Engineer: An aspartate sits one residue from the end of the target, UPF0235 protein CPn_0497/CP_0257/CPj0497/CpB0517 from Chlamydia, placing a charge between two hydrophobic neighbours. The binder is an antibody Fv.

The target: MDDSWILEVKVTPKAKENKIVGFDGQALKVRVTEPPEKGKANDAVISLLAKALSLPKRDVTLIAGETSRKKKFLLPNRVQDIIFSLHIDV

The starting Fv: VH: EVQLVQSGAEVKKPGSSVKVSCKASGGIFQFSIISWVRQAPGQGLEWMGGIKVLIDKANYAQKFQGRVTITADESTSTAYMELSSLRSEDTAVYYCARKLLGDGPRSKVSWGQGTLVTVSS VL: NFMLTQPHSVSESPGKTVTISCTRSSGSIERKYLYWYQQRPGSAPTTVIYRGNERPSGVPDRFSGSIDSSSNSASLTISGLKTEDEADYYCQSGVRGGVYMVFGGGTKLTVL

This is the structural model for those sequences.
């Protein structure tokens, strides 16, 4: 079994741009231009994360929150340090 | 091997702006943290600001807030620092410095060669 | 917000050992965000120590770094001093994943 971990993501659909914003508590905030309907926003988030993290889309798996702005994605361990470095310890 | 190549020296008049480029090679550019550090003649190193390329988020030292803009262009693997309203005390060598997101061997800092900006009338 | 304090200058004879201190004013000094840079005249800085005590490839093992929690300080130690070690040395601290760099004032090392 490949080593993986779960990222909580908070999605803002219908935004002006596709962007990873940064952490809000435990959740990574992202914005996508696509509407929330019928998986369009979900597909945009998968594409955004895959492109930003240099992953194939198949390695970004939506595992919870298909119809919620709060979603959980399964990601490979090799990007865990990259994502956690986005936290600022102040 | 990580290399940072900066644009050439510039001579500017007071009140103008300068934009210095920093082209990075090696590693995945979007994982870069790129900082800008200047050094006035005979002085120490002074952090001006930096950018997390992955999230396109720049932060600035309070001294430079409002005068400095730091950006990055993924398509060319290049970061930029623009300093406006130049004064004679802005005469310095401007360095870019890069570390990659994540821990371990990628956390060492690499430096560009420096760009001399001279502000004189 | 904190400051890093270094001696303004140090000197020592070839073959001897020198230690350059770097004291943090507030908050605990943290090894993994602590860097030392060497800058020879007319050149860009280069990293000689990262994560408090690690050497990049190509840096001689006579360069070493350490942390002393009781004095809230870091030290750069250069043994077997050579004339080529004459340079300015800066400590620098950051935060995990942050863009901030806090520099010490720099120390001029003279090898007599």
């Amino acid at each position: 079994m490949d080593d993986s971990w779960i990222l909580e993501v908070k999605v803002t659909p219908k935004a002006k741009e596709n962007k990873i914003v940064g952490f809000d508590g435990q959740a990574l905030k992202v914005r996508v231009t696509e509407p929330p309907e019928k998986g369009k926003a979900n597909d945009a988030v998968i594409s955004l994360l895959a492109k930003a993290l240099s992953l194939p889309k198949r390695d970004v798996t939506l595992i919870a929150g298909e119809t919620s702005r709060k979603k959980k994605f399964l990601l490979p361990n090799r990007v865990q340090d990259i994502i956690f470095s986005l936290h600022i310890d102040v | 091997e990580v290399q940072l190549v900066q644009s050439g020296a510039e001579v500017k008049k007071p009140g103008s702006s300068v934009k210095v480029s920093c082209k990075a090679s090696g590693g995945i550019f979007q994982f870069s943290i790129i900082s800008w550090v200047r050094q006035a003649p005979g002085q120490g190193l002074e952090w001006m600001g930096g950018i997390k390329v992955l999230i396109d988020k720049a932060n600035y030292a309070q001294k430079f807030q409002g005068r400095v803009t730091i950006t990055a262009d993924e398509s060319t693997s290049t970061a930029y620092m623009e300093l406006s309203s130049l004064r004679s005390e802005d005469t310095a060598v401007y360095y870019c410095a890069r570390k990659l997101l994540g821990d371990g061997p990628r956390s060492k800092v690499s430096w560009g060669q420096g760009t001399l900006v001279t502000v004189s009338s | 917000n904190f400051m890093l304090t270094q001696p303004h200058s140090v000197s020592e004879s070839p073959g001897k050992t020198v230690t350059i201190s770097c004291t943090r004013s507030s908050g605990s000094i943290e090894r993994k965000y602590l860097y030392w840079y060497q800058q020879r005249p007319g050149s860009a800085p280069t990293t000689v120590i990262y994560r408090g005590n690690e050497r990049p490839s190509g840096v001689p093992d006579r360069f070493s770094g350490s942390i002393d929690s009781s004095s809230n300080s870091a030290s750069l130690t250069i043994s077997g001093l050579k004339t080529e070690d004459e340079a300015d040395y800066y400590c620098q601290s950051g935060v995990r994943g942050g863009v901030y760099m806090v520099f010490g004032g720099g120390t001029k090392l003279t090898v007599l």

How do they meet?

Analyst: That aspartate, target Asp89, forms a salt bridge with light-chain Arg96, while the heavy-chain loops cover a largely hydrophobic patch of helix and strand. All structures and outcomes here are computer predictions, with binding judged from a modelled interface and never measured. Numbering is sequential along each chain, and residues without a chain label are the target's. A mutant's swaps carry forward only if it beats the parent, the best design so far.

Engineer: What happens with heavy-chain Phe31Trp, Ile55Val and Leu101Phe?

Analyst: The original phenylalanine rests on Leu53 and Ile82, the isoleucine on Ile20 and Leu86, and the leucine on Ile82, Ser85 and Leu86. Computed binding goes down sharply, and no reliable pose emerges. Two enlarged side chains may crowd Ile82.

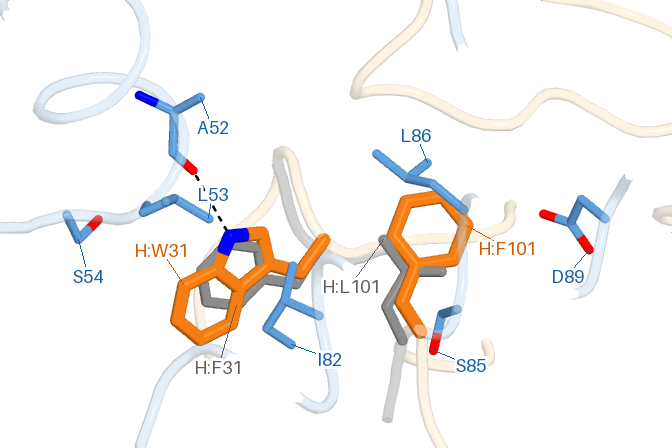
Heavy-chain Phe31Trp and Leu101Phe near target Leu53, Ile82 and Leu86, with old side chains gray, new ones orange and target residues blue. Each close-up shows one of several predicted models, with close polar atoms joined by dashes; the description keeps to bonds found in a majority of the models.

Engineer: And heavy-chain Leu54His with Ile55Pro?

Analyst: Both CDR-H2 residues touch Leu86, with the leucine also on Ala52 and the isoleucine on Ile20. Predicted binding is far weaker, and the Fv's placement is uncertain. Histidine adds polarity to a greasy contact, and proline may distort the loop.

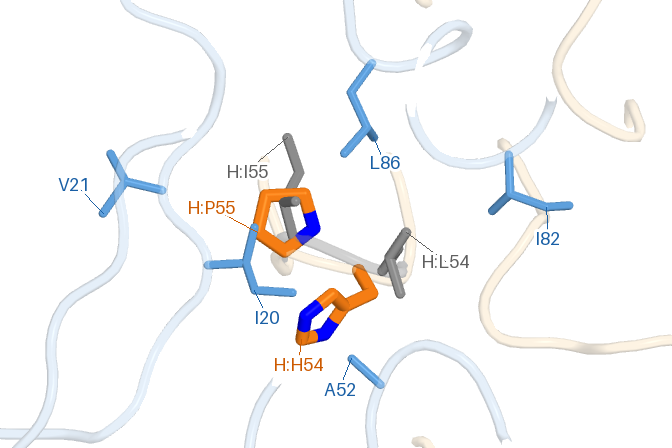
Heavy-chain Leu54His and Ile55Pro, laid onto the parent's pose, near target Ile20, Ala52 and Leu86.

Engineer: What about heavy-chain Phe31Val with light-chain Val95Thr and Gly97Ser?

Analyst: The phenylalanine covers Leu53 and Ile82. The light-chain valine only brushes Asp89, and the glycine grazes Ser85 and His87. Predicted affinity decreases greatly. With no dependable structure, one guess is that valine is too short to replace the ring.

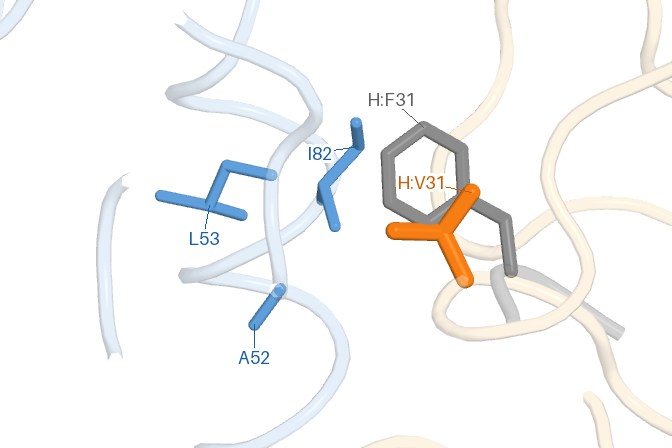
Heavy-chain Phe31Val beside target Ala52, Leu53 and Ile82.

Engineer: Suppose the swaps are light-chain Val95Gly and Tyr100Leu.

Analyst: The valine skims Asp89, and the tyrosine has no consistent contact. This pair is expected to help, and the mutant becomes the parent. The new leucine meets Val90, the target's last residue, as does heavy-chain Asn59, while the glycine makes no lasting contact. Covering that hydrophobic tail plausibly explains the gain, though neither swap is isolated.

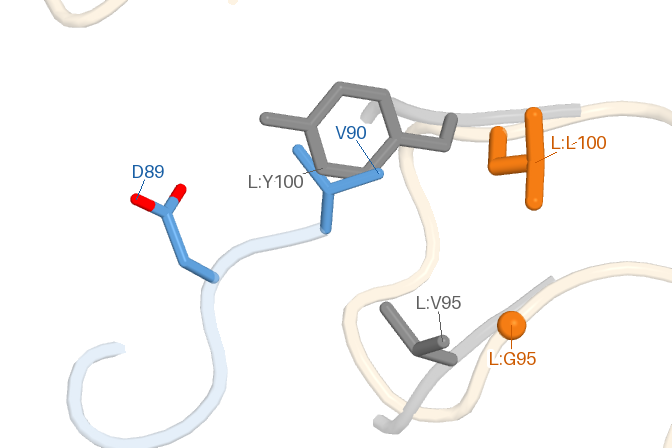
Light-chain Tyr100Leu and Val95Gly beside target Asp89 and Val90.

Engineer: How do heavy-chain Phe31Ile and Asn59Arg fare with light-chain Arg96Lys?

Analyst: In this parent the phenylalanine lies against Leu53 and Ile82, the asparagine against Val90, and the light-chain arginine against Ile88. Computed binding goes down. Isoleucine keeps Ile82 but loses Leu53, lysine keeps Ile88, and the new arginine touches Val90 and forms a salt bridge with Asp89. That bridge apparently cannot offset the other changes.

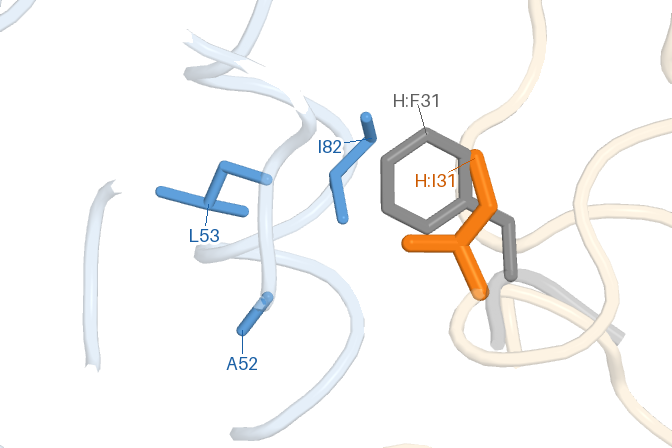
Heavy-chain Phe31Ile near target Ala52, Leu53 and Ile82.

Engineer: What of heavy-chain Gln30His, Phe31Leu and Ser107Asp?

Analyst: The glutamine hydrogen-bonds to Ser54 and the backbone of Lys51 and Ala52, the phenylalanine contacts Leu53 and Ile82, and the serine has no regular partner. Predicted binding is stronger, so all three carry forward. Histidine both bonds to the Ala52 backbone and leans on that residue, leucine just grazes Ala52 and Ile82, and aspartate stays clear. Heavy-chain Leu54 moves from Ala52 to Ile20, and heavy-chain Ile55 gains Val21 and Gly22, so the benefit may come from CDR-H2 settling onto the strand.

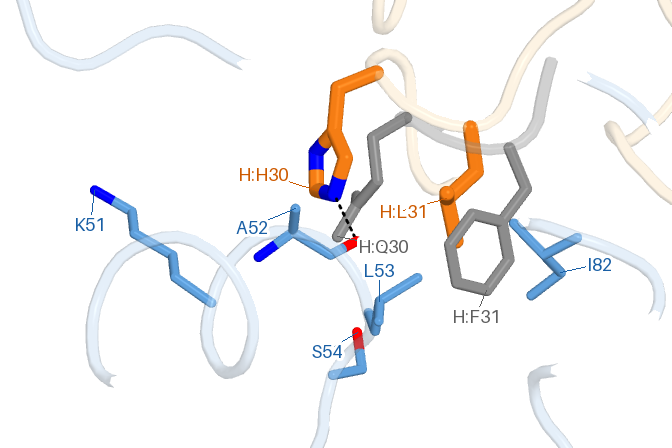
Heavy-chain Gln30His and Phe31Leu with target Lys51, Ala52, Ser54 and Ile82.

Engineer: And heavy-chain Lys52Ile, Asn59Tyr and Lys108Ile?

Analyst: The first lysine hydrogen-bonds to the backbone of Ser85 and Ile88. The asparagine bonds to the Asp89 backbone and touches Val90, and the other lysine has no stable contact. Predicted affinity increases, making this the parent. Heavy-chain Ile52 and Tyr59 both press on Ile88, and the tyrosine also covers Val90, which light-chain Leu100 releases. Light-chain Arg96 gains His87, while heavy-chain Ile108 stays off the target. Burying the tail's hydrophobic side chains seems worth more than the surrendered hydrogen bonds.

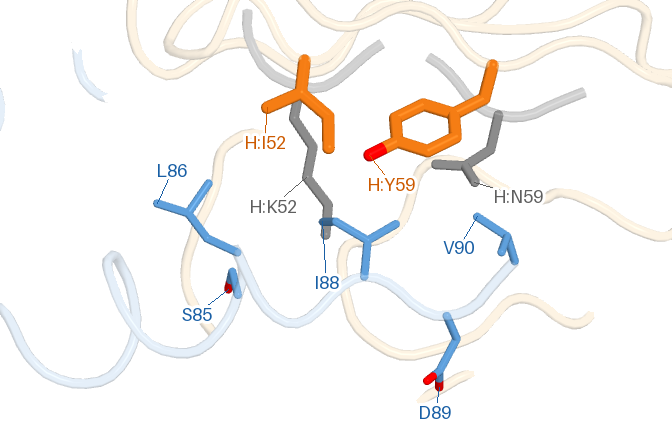
Heavy-chain Lys52Ile and Asn59Tyr along target Ser85, Ile88, Asp89 and Val90.

Engineer: What does heavy-chain Leu54Val do alongside light-chain Val99Ser?

Analyst: The leucine sits on Ile20, and the light-chain valine scarcely reaches Ile88. The combination is expected to hurt badly. The new valine touches Ala52 instead of Ile20, the serine brushes Asp89, and light-chain Arg96 loses its backbone-to-backbone bond with Asp89. Either loss could be responsible.

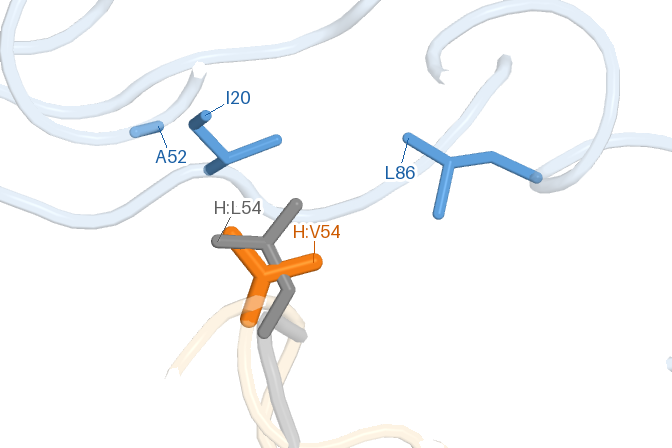
Heavy-chain Leu54Val among target Ile20, Ala52 and Leu86.

Engineer: Take heavy-chain His30Phe, Ile55Val and Arg106Asn.

Analyst: The histidine holds Ala52, the isoleucine spans Ile20, Val21 and Leu86, and the arginine pairs with Asp81 while lying on Ile82. Computed binding goes down steeply. Phenylalanine touches Lys51 and Ala52 without the hydrogen bond, valine keeps the isoleucine's partners, and asparagine makes no steady contact. The missing salt bridge and hydrogen bond are the likeliest costs, despite a new backbone bond from heavy-chain Gly104 to Asp81.

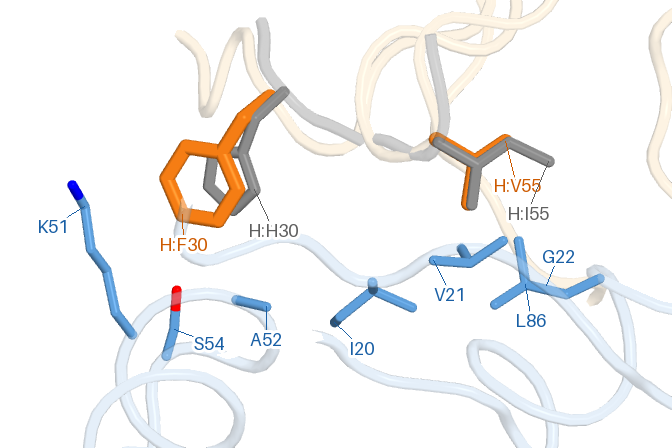
Heavy-chain Ile55Val and His30Phe with target Ile20, Val21, Lys51, Ala52 and Leu86.

Engineer: How about heavy-chain Leu31Tyr, Ile55Asn and Tyr59Thr?

Analyst: The leucine touches Ile82; the isoleucine Ile20, Val21 and Leu86; and the tyrosine Ile88 and Val90. Predicted binding is much weaker, with no trustworthy pose. All those partners are hydrophobic, so more polar or smaller replacements probably suit them poorly.

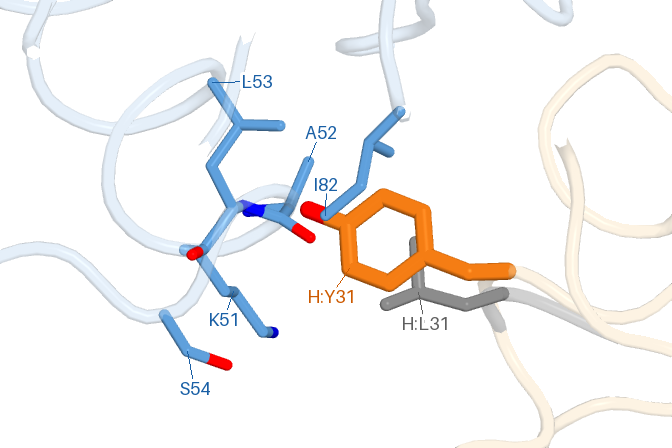
Heavy-chain Leu31Tyr, overlaid on the parent's pose, near target Ala52, Leu53 and Ile82.

Engineer: And heavy-chain Leu54Tyr, Tyr59Phe and Leu101Asp?

Analyst: The first leucine meets Ile20, the tyrosine Ile88 and Val90, and the second leucine Ser85 and Leu86. Predicted affinity decreases sharply, and the geometry is unresolved. Burying a carboxylate against Leu86 is a plausible penalty, though the other swaps may contribute.

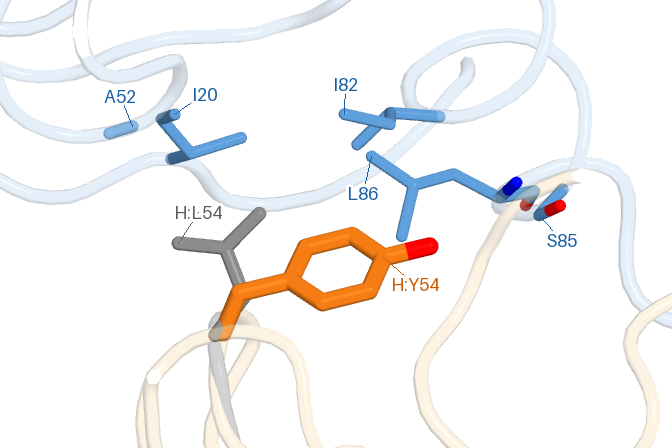
Heavy-chain Leu54Tyr, placed in the parent's pose, near target Ile20, Ala52 and Leu86.

Engineer: What comes of heavy-chain Ile55Trp and Tyr59Phe with light-chain Arg96Tyr?

Analyst: The isoleucine bridges the strand and Leu86, and the heavy-chain tyrosine covers Ile88 and Val90. The arginine lies on His87, bonds to its backbone, and holds Asp89 through hydrogen bonds and a salt bridge. These swaps are expected to hurt greatly. No convincing complex results, but tryptophan may be too bulky, and tyrosine cannot replace the arginine's charge.

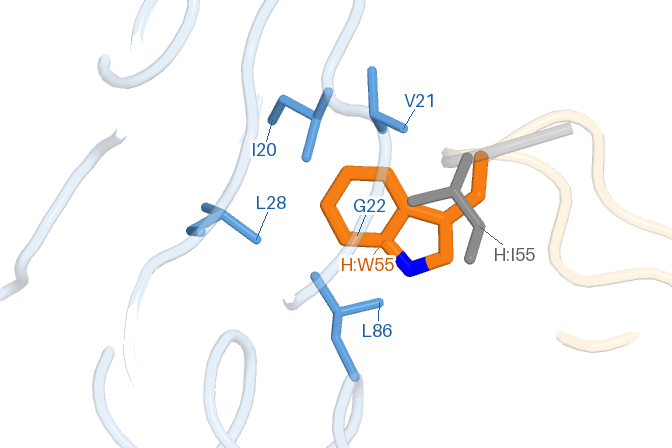
Heavy-chain Ile55Trp, superimposed on the parent's pose, beside target Ile20, Val21, Leu28 and Leu86.

Engineer: What if light-chain Arg96Tyr comes with heavy-chain Ile55Glu?

Analyst: The arginine again starts on His87 and Asp89, and the isoleucine on Ile20, Val21 and Leu86. Computed binding goes far down, leaving no clear pose. The mutant probably suffers from removing a matched charge and putting an unmatched one among hydrophobic residues.

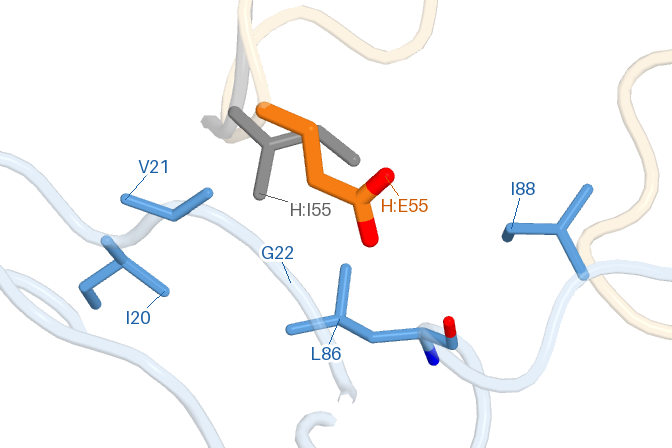
Heavy-chain Ile55Glu, laid onto the parent's pose, near target Ile20, Val21 and Leu86.

Engineer: Consider heavy-chain Leu101Ser and Arg106Val with light-chain Arg96Gln.

Analyst: The leucine covers Ser85 and Leu86, the heavy-chain arginine engages Asp81 and Ile82, and the light-chain arginine His87 and Asp89. Predicted binding is far weaker. Serine and valine lose steady contact, and glutamine merely skims Phe84, Ser85, His87 and Asp89. Both salt bridges vanish, and neighbouring contacts with Ser85, Ile88 and Val90 go too, suggesting a broader loosening.

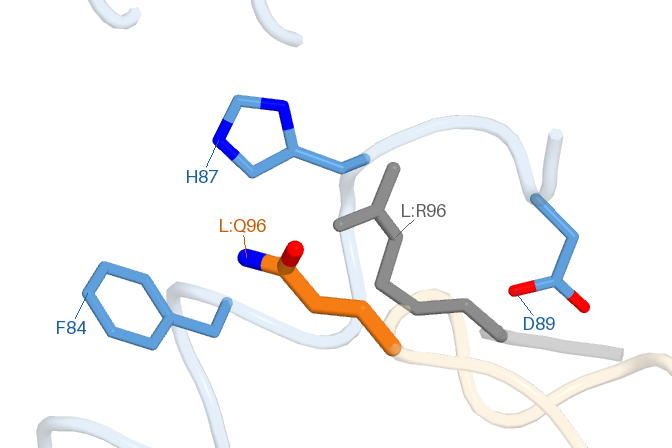
Light-chain Arg96Gln beside target Phe84, His87 and Asp89.

Engineer: And heavy-chain Leu54Ala with Arg106Gly?

Analyst: The leucine reaches Ile20, and the arginine Asp81 and Ile82. Predicted affinity decreases by a wide margin. The pose is uncertain, but such small replacements presumably cannot reach those partners.

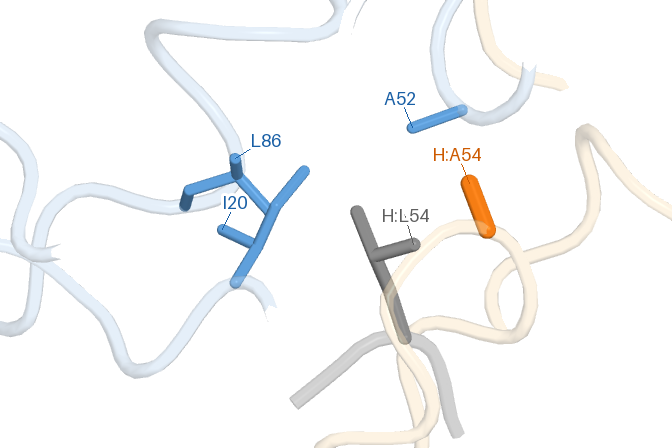
Heavy-chain Leu54Ala near target Ile20, Ala52 and Leu86.

Engineer: What about heavy-chain Ile55Val and Leu101Val with light-chain Arg96Lys?

Analyst: The isoleucine contacts Ile20, Val21 and Leu86, the leucine Ser85 and Leu86, and the arginine His87 and Asp89. Computed binding goes down heavily. Heavy-chain Val55 retains those partners, but heavy-chain Val101 touches only Ile82. Lysine keeps the backbone bonds with Asp89 yet loses the salt bridge and the bond to His87. Reach and shape seem to matter even when chemical class is preserved.

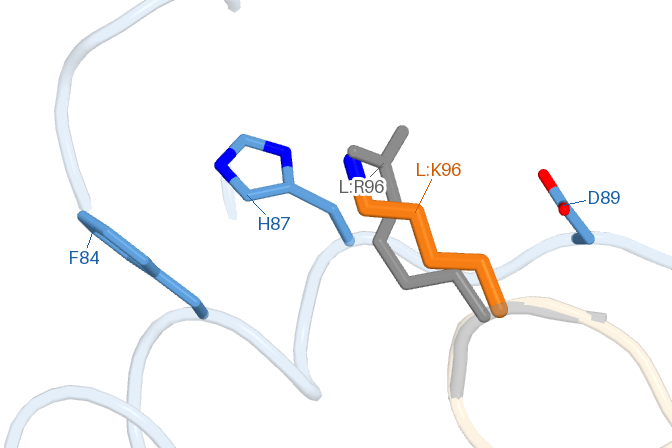
Light-chain Arg96Lys with target Phe84, His87 and Asp89.

Engineer: And heavy-chain His30Gln with Leu31Phe, restoring the starting residues?

Analyst: The histidine holds Ala52, and the leucine rests on Ile82. Predicted binding is weaker. Glutamine regains its bonds to Lys51, Ala52 and Ser54, and phenylalanine covers Leu53 and Ile82, so the contacts do not explain the decline. The reversal does support histidine and leucine as a pair, independently of heavy-chain Ser107Asp.

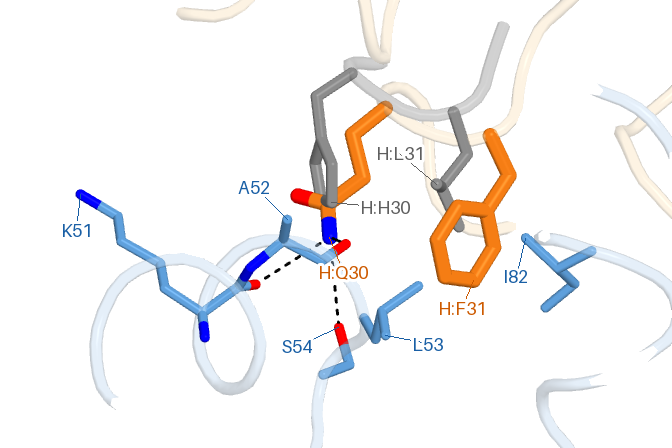
Heavy-chain His30Gln and Leu31Phe near target Lys51, Ala52, Leu53, Ser54 and Ile82.

Engineer: Which design comes out best?

Analyst: The one combining light-chain Val95Gly and Tyr100Leu with heavy-chain Gln30His, Phe31Leu, Lys52Ile, Asn59Tyr, Ser107Asp and Lys108Ile. Its predicted binding is far stronger than the starting Fv's, and its interface is confidently modelled.

Its sequence: VH: EVQLVQSGAEVKKPGSSVKVSCKASGGIFHLSIISWVRQAPGQGLEWMGGIIVLIDKAYYAQKFQGRVTITADESTSTAYMELSSLRSEDTAVYYCARKLLGDGPRDIVSWGQGTLVTVSS VL: NFMLTQPHSVSESPGKTVTISCTRSSGSIERKYLYWYQQRPGSAPTTVIYRGNERPSGVPDRFSGSIDSSSNSASLTISGLKTEDEADYYCQSGGRGGVLMVFGGGTKLTVL

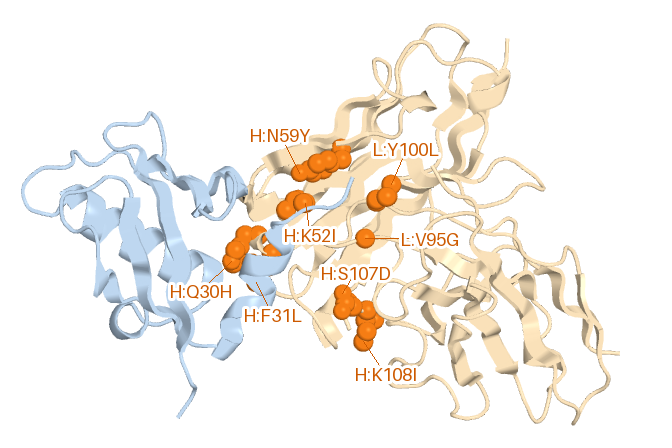
The whole final complex, with the target pale blue, the binder pale orange and side chains that differ from the start as orange spheres.

Engineer: So what does this target want from a binder?

Analyst: The predictions favor a closely fitted hydrophobic centre: heavy-chain Leu31 on Ile82, heavy-chain Leu54 and Ile55 on the strand at Ile20, and heavy-chain Leu101 on Ser85 and Leu86. They also favor covering the tail's Ile88 and Val90 with heavy-chain Ile52 and Tyr59. Around that centre, they prefer heavy-chain His30 bonding to the Ala52 backbone, heavy-chain Arg106 facing Asp81, and light-chain Arg96 facing Asp89.

They disfavor shortening the central aliphatic side chains, replacing them with large rings or polar groups, and giving up either arginine, even for lysine at the light-chain position. Since every mutant combines swaps, that overall pattern is firmer than the verdict on any single position.